The target is a DUF2007 domain-containing protein from Flavobacteriaceae.

Target sequence: MAFIKVFSGSLVEVQYVRQILQDQGIEPIVRDTTSSAAISGFGALTPNFQELFVHSDQEIKVKEIISSIK

Starting nanobody sequence: QVQLQESGGGLVQPGGSLRLSCAASGFPFDDSQLYWVRQAPEKGLEWVSTIGYILLLTYYKDSVKGRFTVSRDNAKNTLYLQMNSLKPEDAAQYYCATELLGSEDEPYRGQGTQVTVSS

Modelled complex:
């Protein structure tokens, strides 16, 4: 059972996407980019960015939802 | 495979302008967060700008705000960086980069394009 990154952005963007997912019964895990910067190499340079992770079983549904709000 | 190819670098005088382009292929460009980063000699990699894909919001390092503008053209799979009022401290190798969804690996980046600002 794995979690995958489905979105990253500013606090405002993450809150927006998280609310939409919650309305569909999906609770993403929010991770601070400070922790991700140690992993990715770029995130630490982009202050106040956050990442959203969902269970792999939810990947297709979440990607469809996120695509629909563009 | 993921490919990113930067272009548009060159030599300009202080106060001049350059427009960088990044041609992308091999990934879902319009569903990817895109970055500009730079590296000057004997320095680490420095973040310059980010553009999102949901709200298309743009973010900049403080020292470039008001001078640089990031944009994307999803129809052409191309990322741009308009650089105005260039300063000697902006001289660097510029790279575009992306983080693929579903991966925690290091972001992909291209080979870079050199920006030189003569004094």

All structures and effects on binding described here are computed predictions, not laboratory measurements.

## Design 1: positions 54, 59 and 102

For the variant with I54->D, Y59->H and G102->I, predicted binding deteriorates. Neither it nor the starting nanobody is placed reliably on the target, so the comparison is uncertain and no contact explains it. The starting sequence remains the working design.

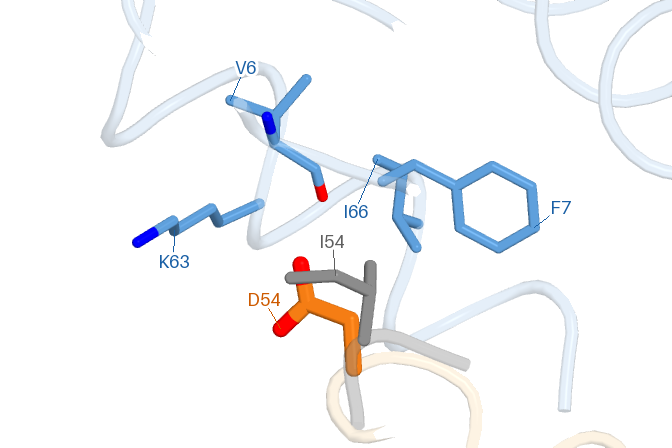
Binder I54->D near target V6, F7, K63 and I66, with the old binder laid onto the new pose, the old side chain gray, the new one orange and target residues blue. The close-ups each come from a single predicted structure, whose polar contacts are dashed; the description keeps to bonds found in a majority of the models.

## Design 2: positions 31, 54 and 102

Following D31->E, I54->R and G102->H, modelled binding is reduced. Binder position 54 in CDR2 takes a positive charge this time, while CDR1 gets a longer acid and CDR3 loses a flexible glycine. The pose is still unresolved, and the effects cannot be separated.

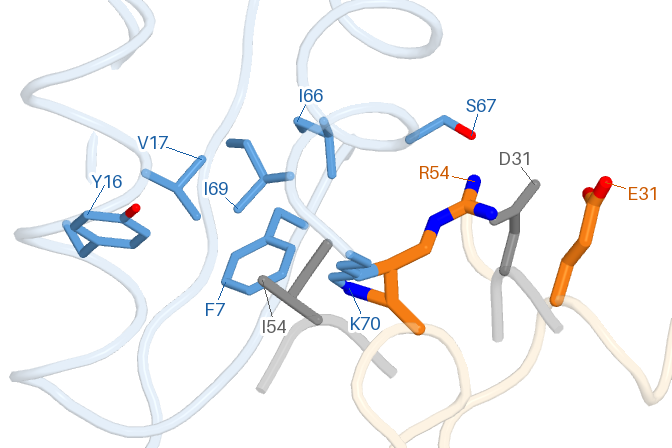
Binder I54->R and D31->E with target F7, Y16, V17, I66, S67, I69 and K70.

## Design 3: positions 33, 54 and 107

Q33->T, I54->R and P107->M together make predicted binding weaker. Arginine again replaces the binder's hydrophobic isoleucine, now alongside a shorter polar residue in CDR1 and the removal of a rigid proline from CDR3. Without a dependable pose, the cause stays open.

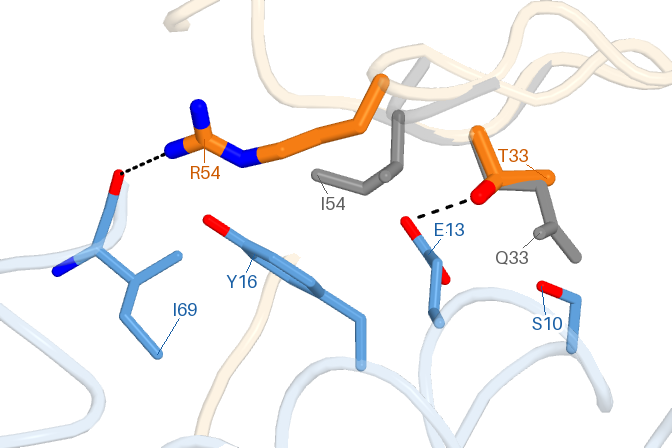
Binder I54->R and Q33->T near target S10, E13, Y16 and I69, with the old binder laid onto the new pose.

## Design 4: positions 54, 101 and 102

With I54->A, L101->D and G102->Y, binding is expected to deteriorate. The binder gives up two branched hydrophobic side chains and gains a bulky ring in place of glycine. It still has no settled position on the target, so contacts offer no explanation.

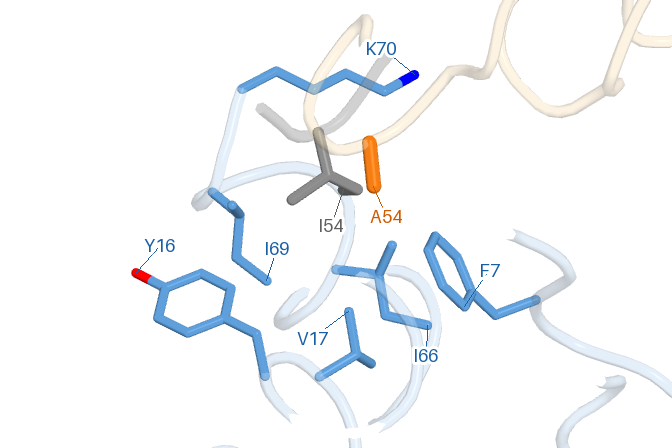
Binder I54->A with target F7, Y16, V17, I66, I69 and K70.

## Design 5: position 30

Following D30->S, predicted binding is enhanced. The nanobody now adopts a credible pose, with the backbone of its CDR1 residue S30 hydrogen-bonded to target K70. That bond does not require serine, so it does not fully explain the gain; a small neutral residue may simply suit the loop better than aspartate. This becomes the working design.

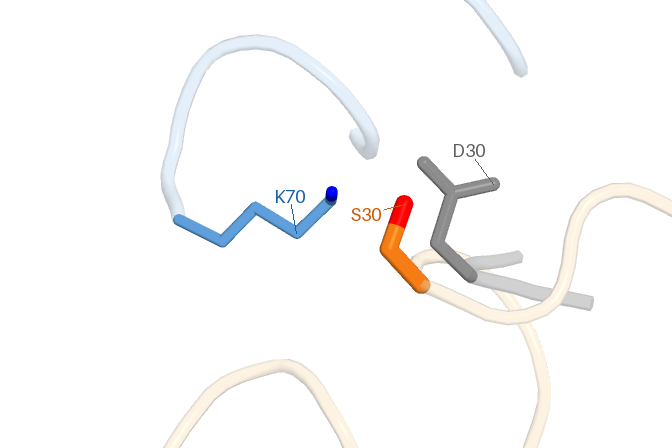
Binder D30->S beside target K70.

## Design 6: position 35

Y35->D makes modelled binding weaker. In the working design, binder Y35 rests against L45 in a target helix; with aspartate, the pose becomes uncertain. A short, charged side chain is probably a poor replacement for an aromatic ring against leucine. Y35 stays.

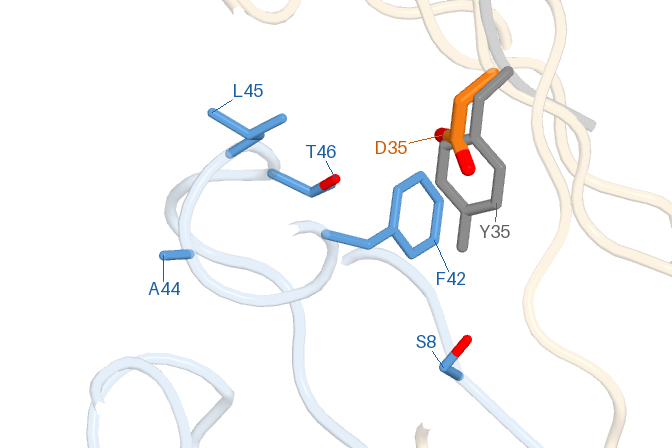
Binder Y35->D with target S8, F42, A44, L45 and T46.

## Design 7: positions 52, 59, 101 and 106

For the variant with G52->K, Y59->W, L101->Y and E106->R, predicted binding deteriorates sharply, and no reliable pose remains. In the working design, binder Y59 hydrogen-bonds to target S10 and E13 and lies against T46 and F49. Binder L101 meets target V6 and K63, binder G52 grazes target E13, and binder E106 has no stable partner. Tryptophan lacks tyrosine's hydroxyl, and the larger side chains may crowd the interface, but no single substitution can be blamed.

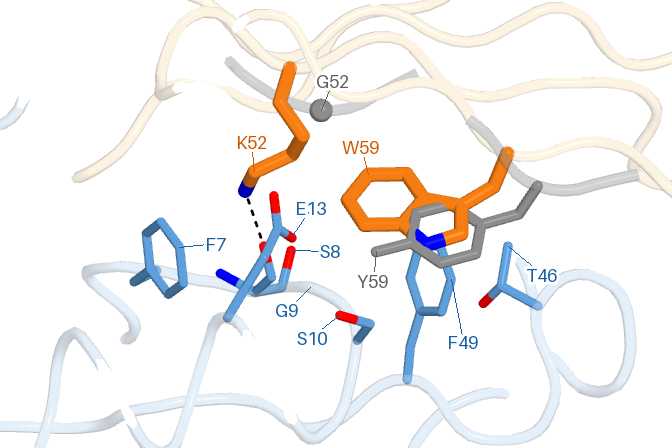
Binder Y59->W and G52->K with target F7, S8, G9, S10, E13, T46 and F49.

## Design 8: position 54

Following I54->V, computed binding is essentially unaltered. Binder I54 sits on a hydrophobic patch formed by target F7, Y16, I66 and I69. Valine keeps most of this, trading target I66 for K70, so the patch appears to tolerate a slightly smaller branched residue. Elsewhere, binder L101 reaches target F7, while binder Q33 loses its hydrogen bond to target S8 and binder T50 its packing against target T46. The working design keeps isoleucine.

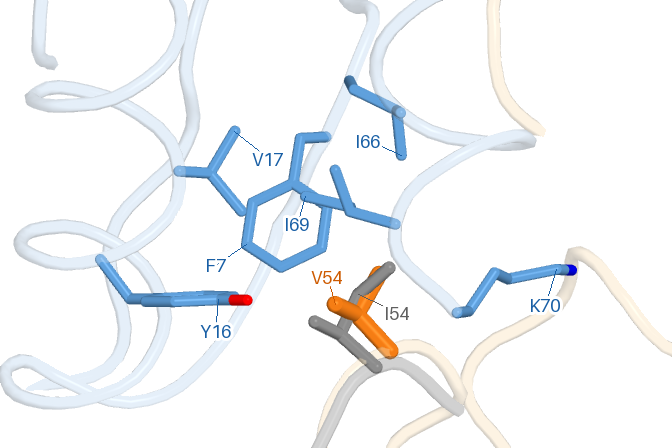
Binder I54->V with target F7, Y16, V17, I66, I69 and K70.

## Design 9: positions 33, 57 and 59

Q33->D, L57->R and Y59->H make predicted binding weaker and leave the pose undefined. Beforehand, binder Q33 hydrogen-bonds to target S8 and touches F49, and binder L57 lies against target E13. Arginine could in principle pair with that glutamate, but nothing here shows it doing so. The shorter aspartate and histidine may fail to reach their predecessors' partners.

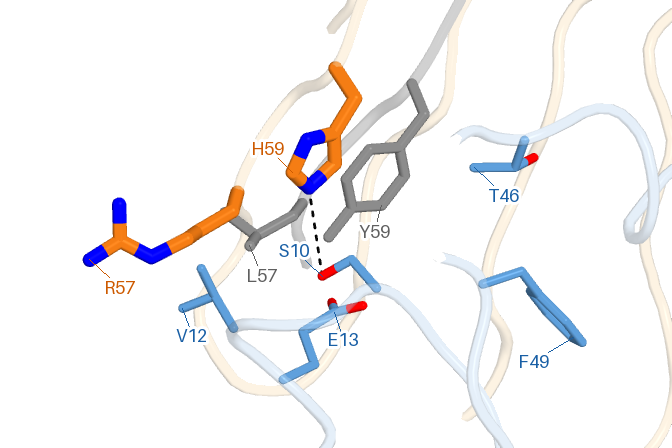
Binder Y59->H and L57->R with target S10, V12, E13, T46 and F49.

## Design 10: positions 53, 99, 101 and 102

With Y53->Q, E99->L, L101->V and G102->I, binding is predicted to deteriorate, and the placement becomes unreliable. The binder loses the Y53 ring that covers target F7, and shortens L101 beside target V6. Its E99 and G102 normally hold target K5, by a salt bridge and a backbone-to-backbone hydrogen bond respectively. Removing E99 might ease repulsion from nearby target E51, but any such benefit appears outweighed.

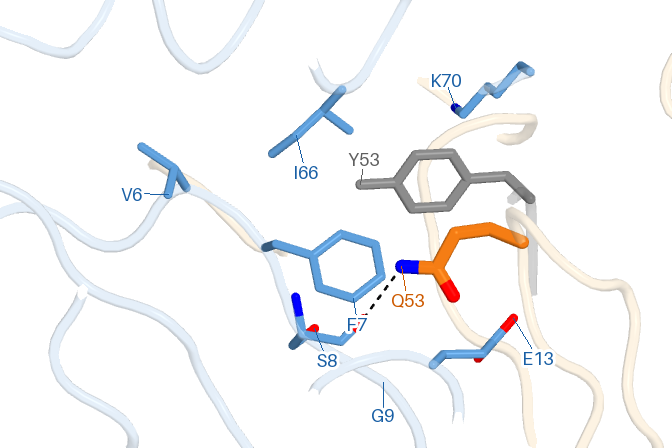
Binder Y53->Q with target V6, F7, S8, G9, E13, I66 and K70.

## Design 11: positions 57, 102 and 106

Following L57->N, G102->E and E106->L, modelled binding is reduced and the pose is in doubt. Binder E106 has no lasting contact to lose, so the other substitutions are likelier causes. Asparagine offers target E13 less nonpolar surface than leucine, and a side chain at binder position 102 may hinder backbone pairing with the target strand at K5. The working design still carries only D30->S.

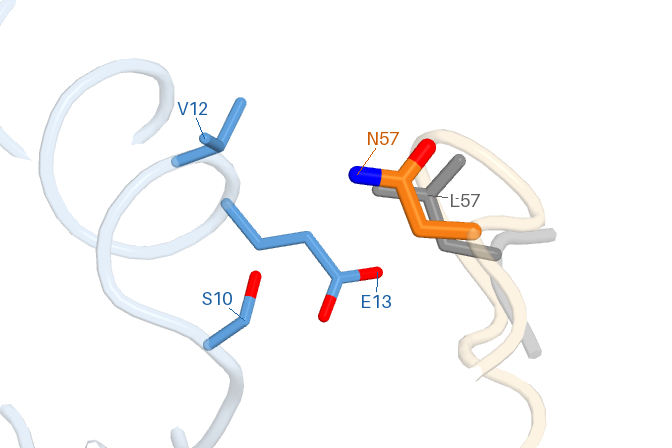
Binder L57->N with target S10, V12 and E13.

## Design 12: positions 33, 54, 106 and 107

Q33->N, I54->V, E106->R and P107->D make predicted binding much stronger, and all four enter the working design. Binder N33 hydrogen-bonds to the backbone of target S8 and gives up glutamine's contact with F49; the shorter amide may fit this strand better. Binder V54 keeps target F7, Y16 and I69 and exchanges I66 for V17. Binder D107 touches target G41 as well as the F42 that proline meets, while binder R106 has no consistent partner.

The surroundings shift too. Binder D31 and Y53 settle against target K70 as binder S30 releases it. Binder Y35 trades target L45 for a hydrogen bond to the G43 backbone, and binder E99 loses its salt bridge with target K5. Since I54->V alone is about neutral, the gain probably depends on the other substitutions or on the combination.

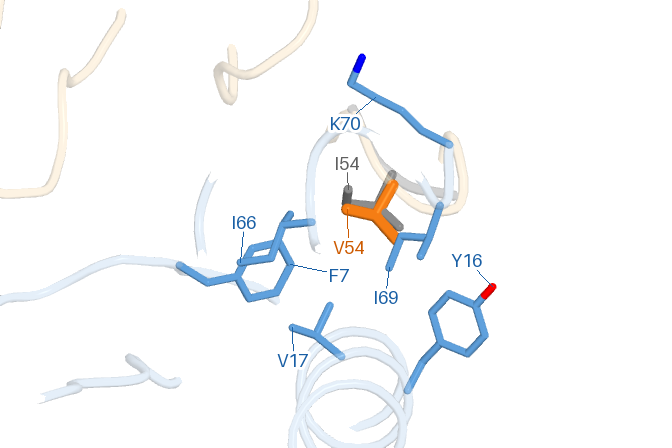
Binder I54->V among target F7, Y16, V17, I66, I69 and K70.

## Design 13: positions 32, 53 and 105

For the variant with S32->N, Y53->F and D105->E, predicted binding improves. Binder F53 meets target F7, I66 and K70 just as tyrosine does, suggesting that the hydroxyl is dispensable. Binder E105 preserves aspartate's salt bridge with target K5, and binder E99 regains its own, although binder V54 slips off target I69. Binder position 32 has no steady contact either way. Better charge pairing around the target's K5 is a plausible reason, but no substitution is isolated. All three are carried forward.

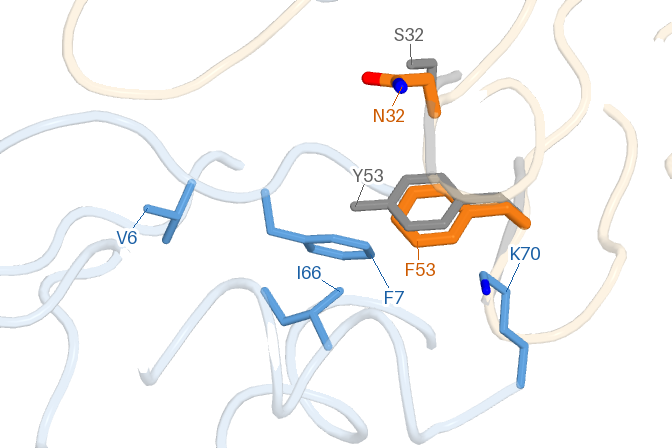
Binder Y53->F and S32->N with target V6, F7, I66 and K70.

## Design 14: positions 54, 97 and 101

Following V54->W, A97->I and L101->H, computed binding is greatly reduced. Binder W54 keeps target Y16 but leaves F7 and V17, reaching E13, I69 and K70 and hydrogen-bonding to the I69 backbone. Binder I97 stays on target F42, and binder H101 adds target S8 to leucine's contacts.

Although binder S30 and N33 also gain contacts, binder D31, L55 and L57 lose their packing against target K70, Y16 and E13, respectively. Tryptophan may displace its CDR2 neighbours, and polar histidine may suit target V6 and F7 less well than leucine. New contacts need not mean a better fit.

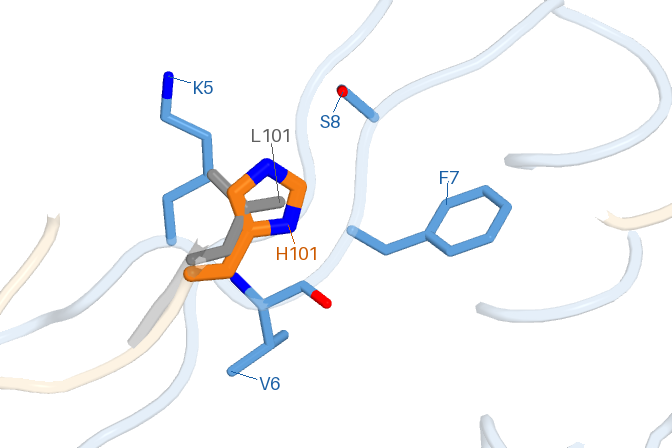
Binder L101->H with target K5, V6, F7 and S8.

## Design 15: positions 31, 33, 99 and 105

D31->N, N33->Y, E99->Y and E105->L make predicted binding far weaker, with no trustworthy pose. In the working design, binder D31 forms a salt bridge with target K70 and a hydrogen bond with S67, while binder E99 and E105 pair with target K5. All these acids disappear, and a large ring replaces the small amide beside target S8. Lost charge pairing and crowding could both contribute.

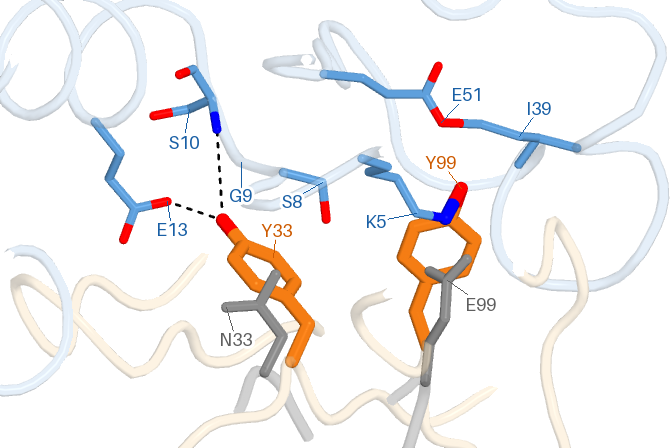
Binder E99->Y and N33->Y with target K5, S8, G9, S10, E13, I39 and E51.

## Design 16: positions 33, 55 and 59

With N33->D, L55->A and Y59->D, binding is expected to deteriorate severely, and the pose is no longer well defined. Unlike asparagine, an aspartate side chain cannot donate a hydrogen bond near target S8. Alanine removes most of the surface that binder L55 presents to target E13 and Y16. At binder position 59, an acid replaces the ring that bonds to target S10 and E13, and may repel that glutamate.

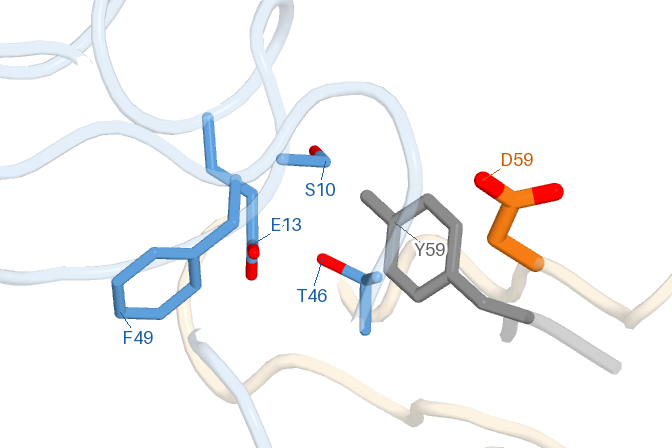
Binder Y59->D with target S10, E13, T46 and F49.

## Design 17: positions 33, 35, 99 and 108

Following N33->Q, Y35->T, E99->H and Y108->L, modelled binding is sharply reduced. Binder Q33 only brushes target S8, G9 and F49, without asparagine's bond to the backbone. Binder T35 skims target F42 and T46, whereas tyrosine lies against F42 and G43. Binder H99 loses the salt bridge to target K5 and the hydrogen bond to G43, and binder L108 loses a marginal contact with target F42. This broad loosening seems to outweigh new contacts from binder S30 and V54 to target K70 and I69.

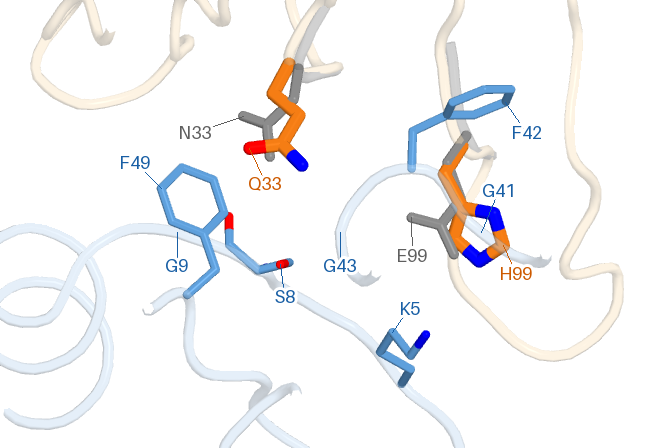
Binder E99->H and N33->Q with target K5, S8, G9, G41, F42, G43 and F49.

## Design 18: position 34

L34->M makes predicted binding no different to any clear degree. Neither side chain at this CDR1 position steadily engages the target, which fits the small consequence of exchanging similar hydrophobic residues. The working design keeps leucine.

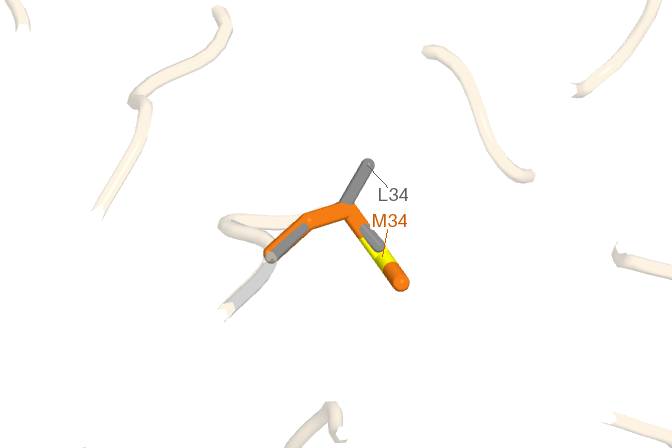
Binder L34->M, with no target residue close enough to be drawn.

## The resulting nanobody

Design 13 is the best overall, with a confidently modelled interface and far better predicted binding than the start. It carries D30->S, S32->N, Q33->N, Y53->F, I54->V, D105->E, E106->R and P107->D.

Final sequence: QVQLQESGGGLVQPGGSLRLSCAASGFPFSDNNLYWVRQAPEKGLEWVSTIGFVLLLTYYKDSVKGRFTVSRDNAKNTLYLQMNSLKPEDAAQYYCATELLGSEERDYRGQGTQVTVSS

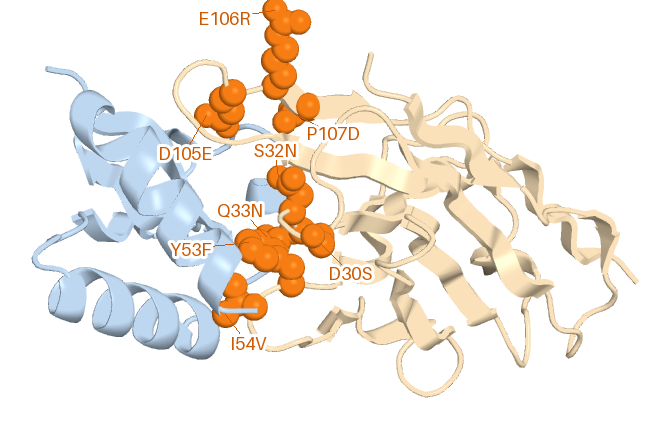
The whole final complex, with the target pale blue, the binder pale orange and side chains that differ from the start as orange spheres.

## What this target wants from a binder

The predictions favor hydrophobic side chains of the right size over target V6, F7, Y16, V17 and I66: an aromatic ring at binder position 53, valine or isoleucine at 54, and leucines at 55 and 101. Target F42 is another hydrophobic anchor, surrounded by binder Y35, V37, A97, D107 and R109, while binder W47 and T50 hold the adjoining target stretch around T46.

They also favor acids facing the target's lysines, with binder D31 at target K70 and binder E99 and E105 at target K5. The preferred binder has asparagine at 33 and glycine at 102 for bonding to the target strand's backbone, tyrosine at 59 for target S10 and E13, and serine rather than aspartate at 30. Binder S103 adds hydrogen bonding to target E59.

The predictions disfavor aspartate at binder positions 33, 35 and 59, charge or great bulk at 54, replacing Y59 or G102, and stripping away the lysine-facing acids. Only the preferences at 30 and 35 and the tolerances at 34 and 54 rest on single substitutions; the rest are inferred from combined changes and modelled contacts.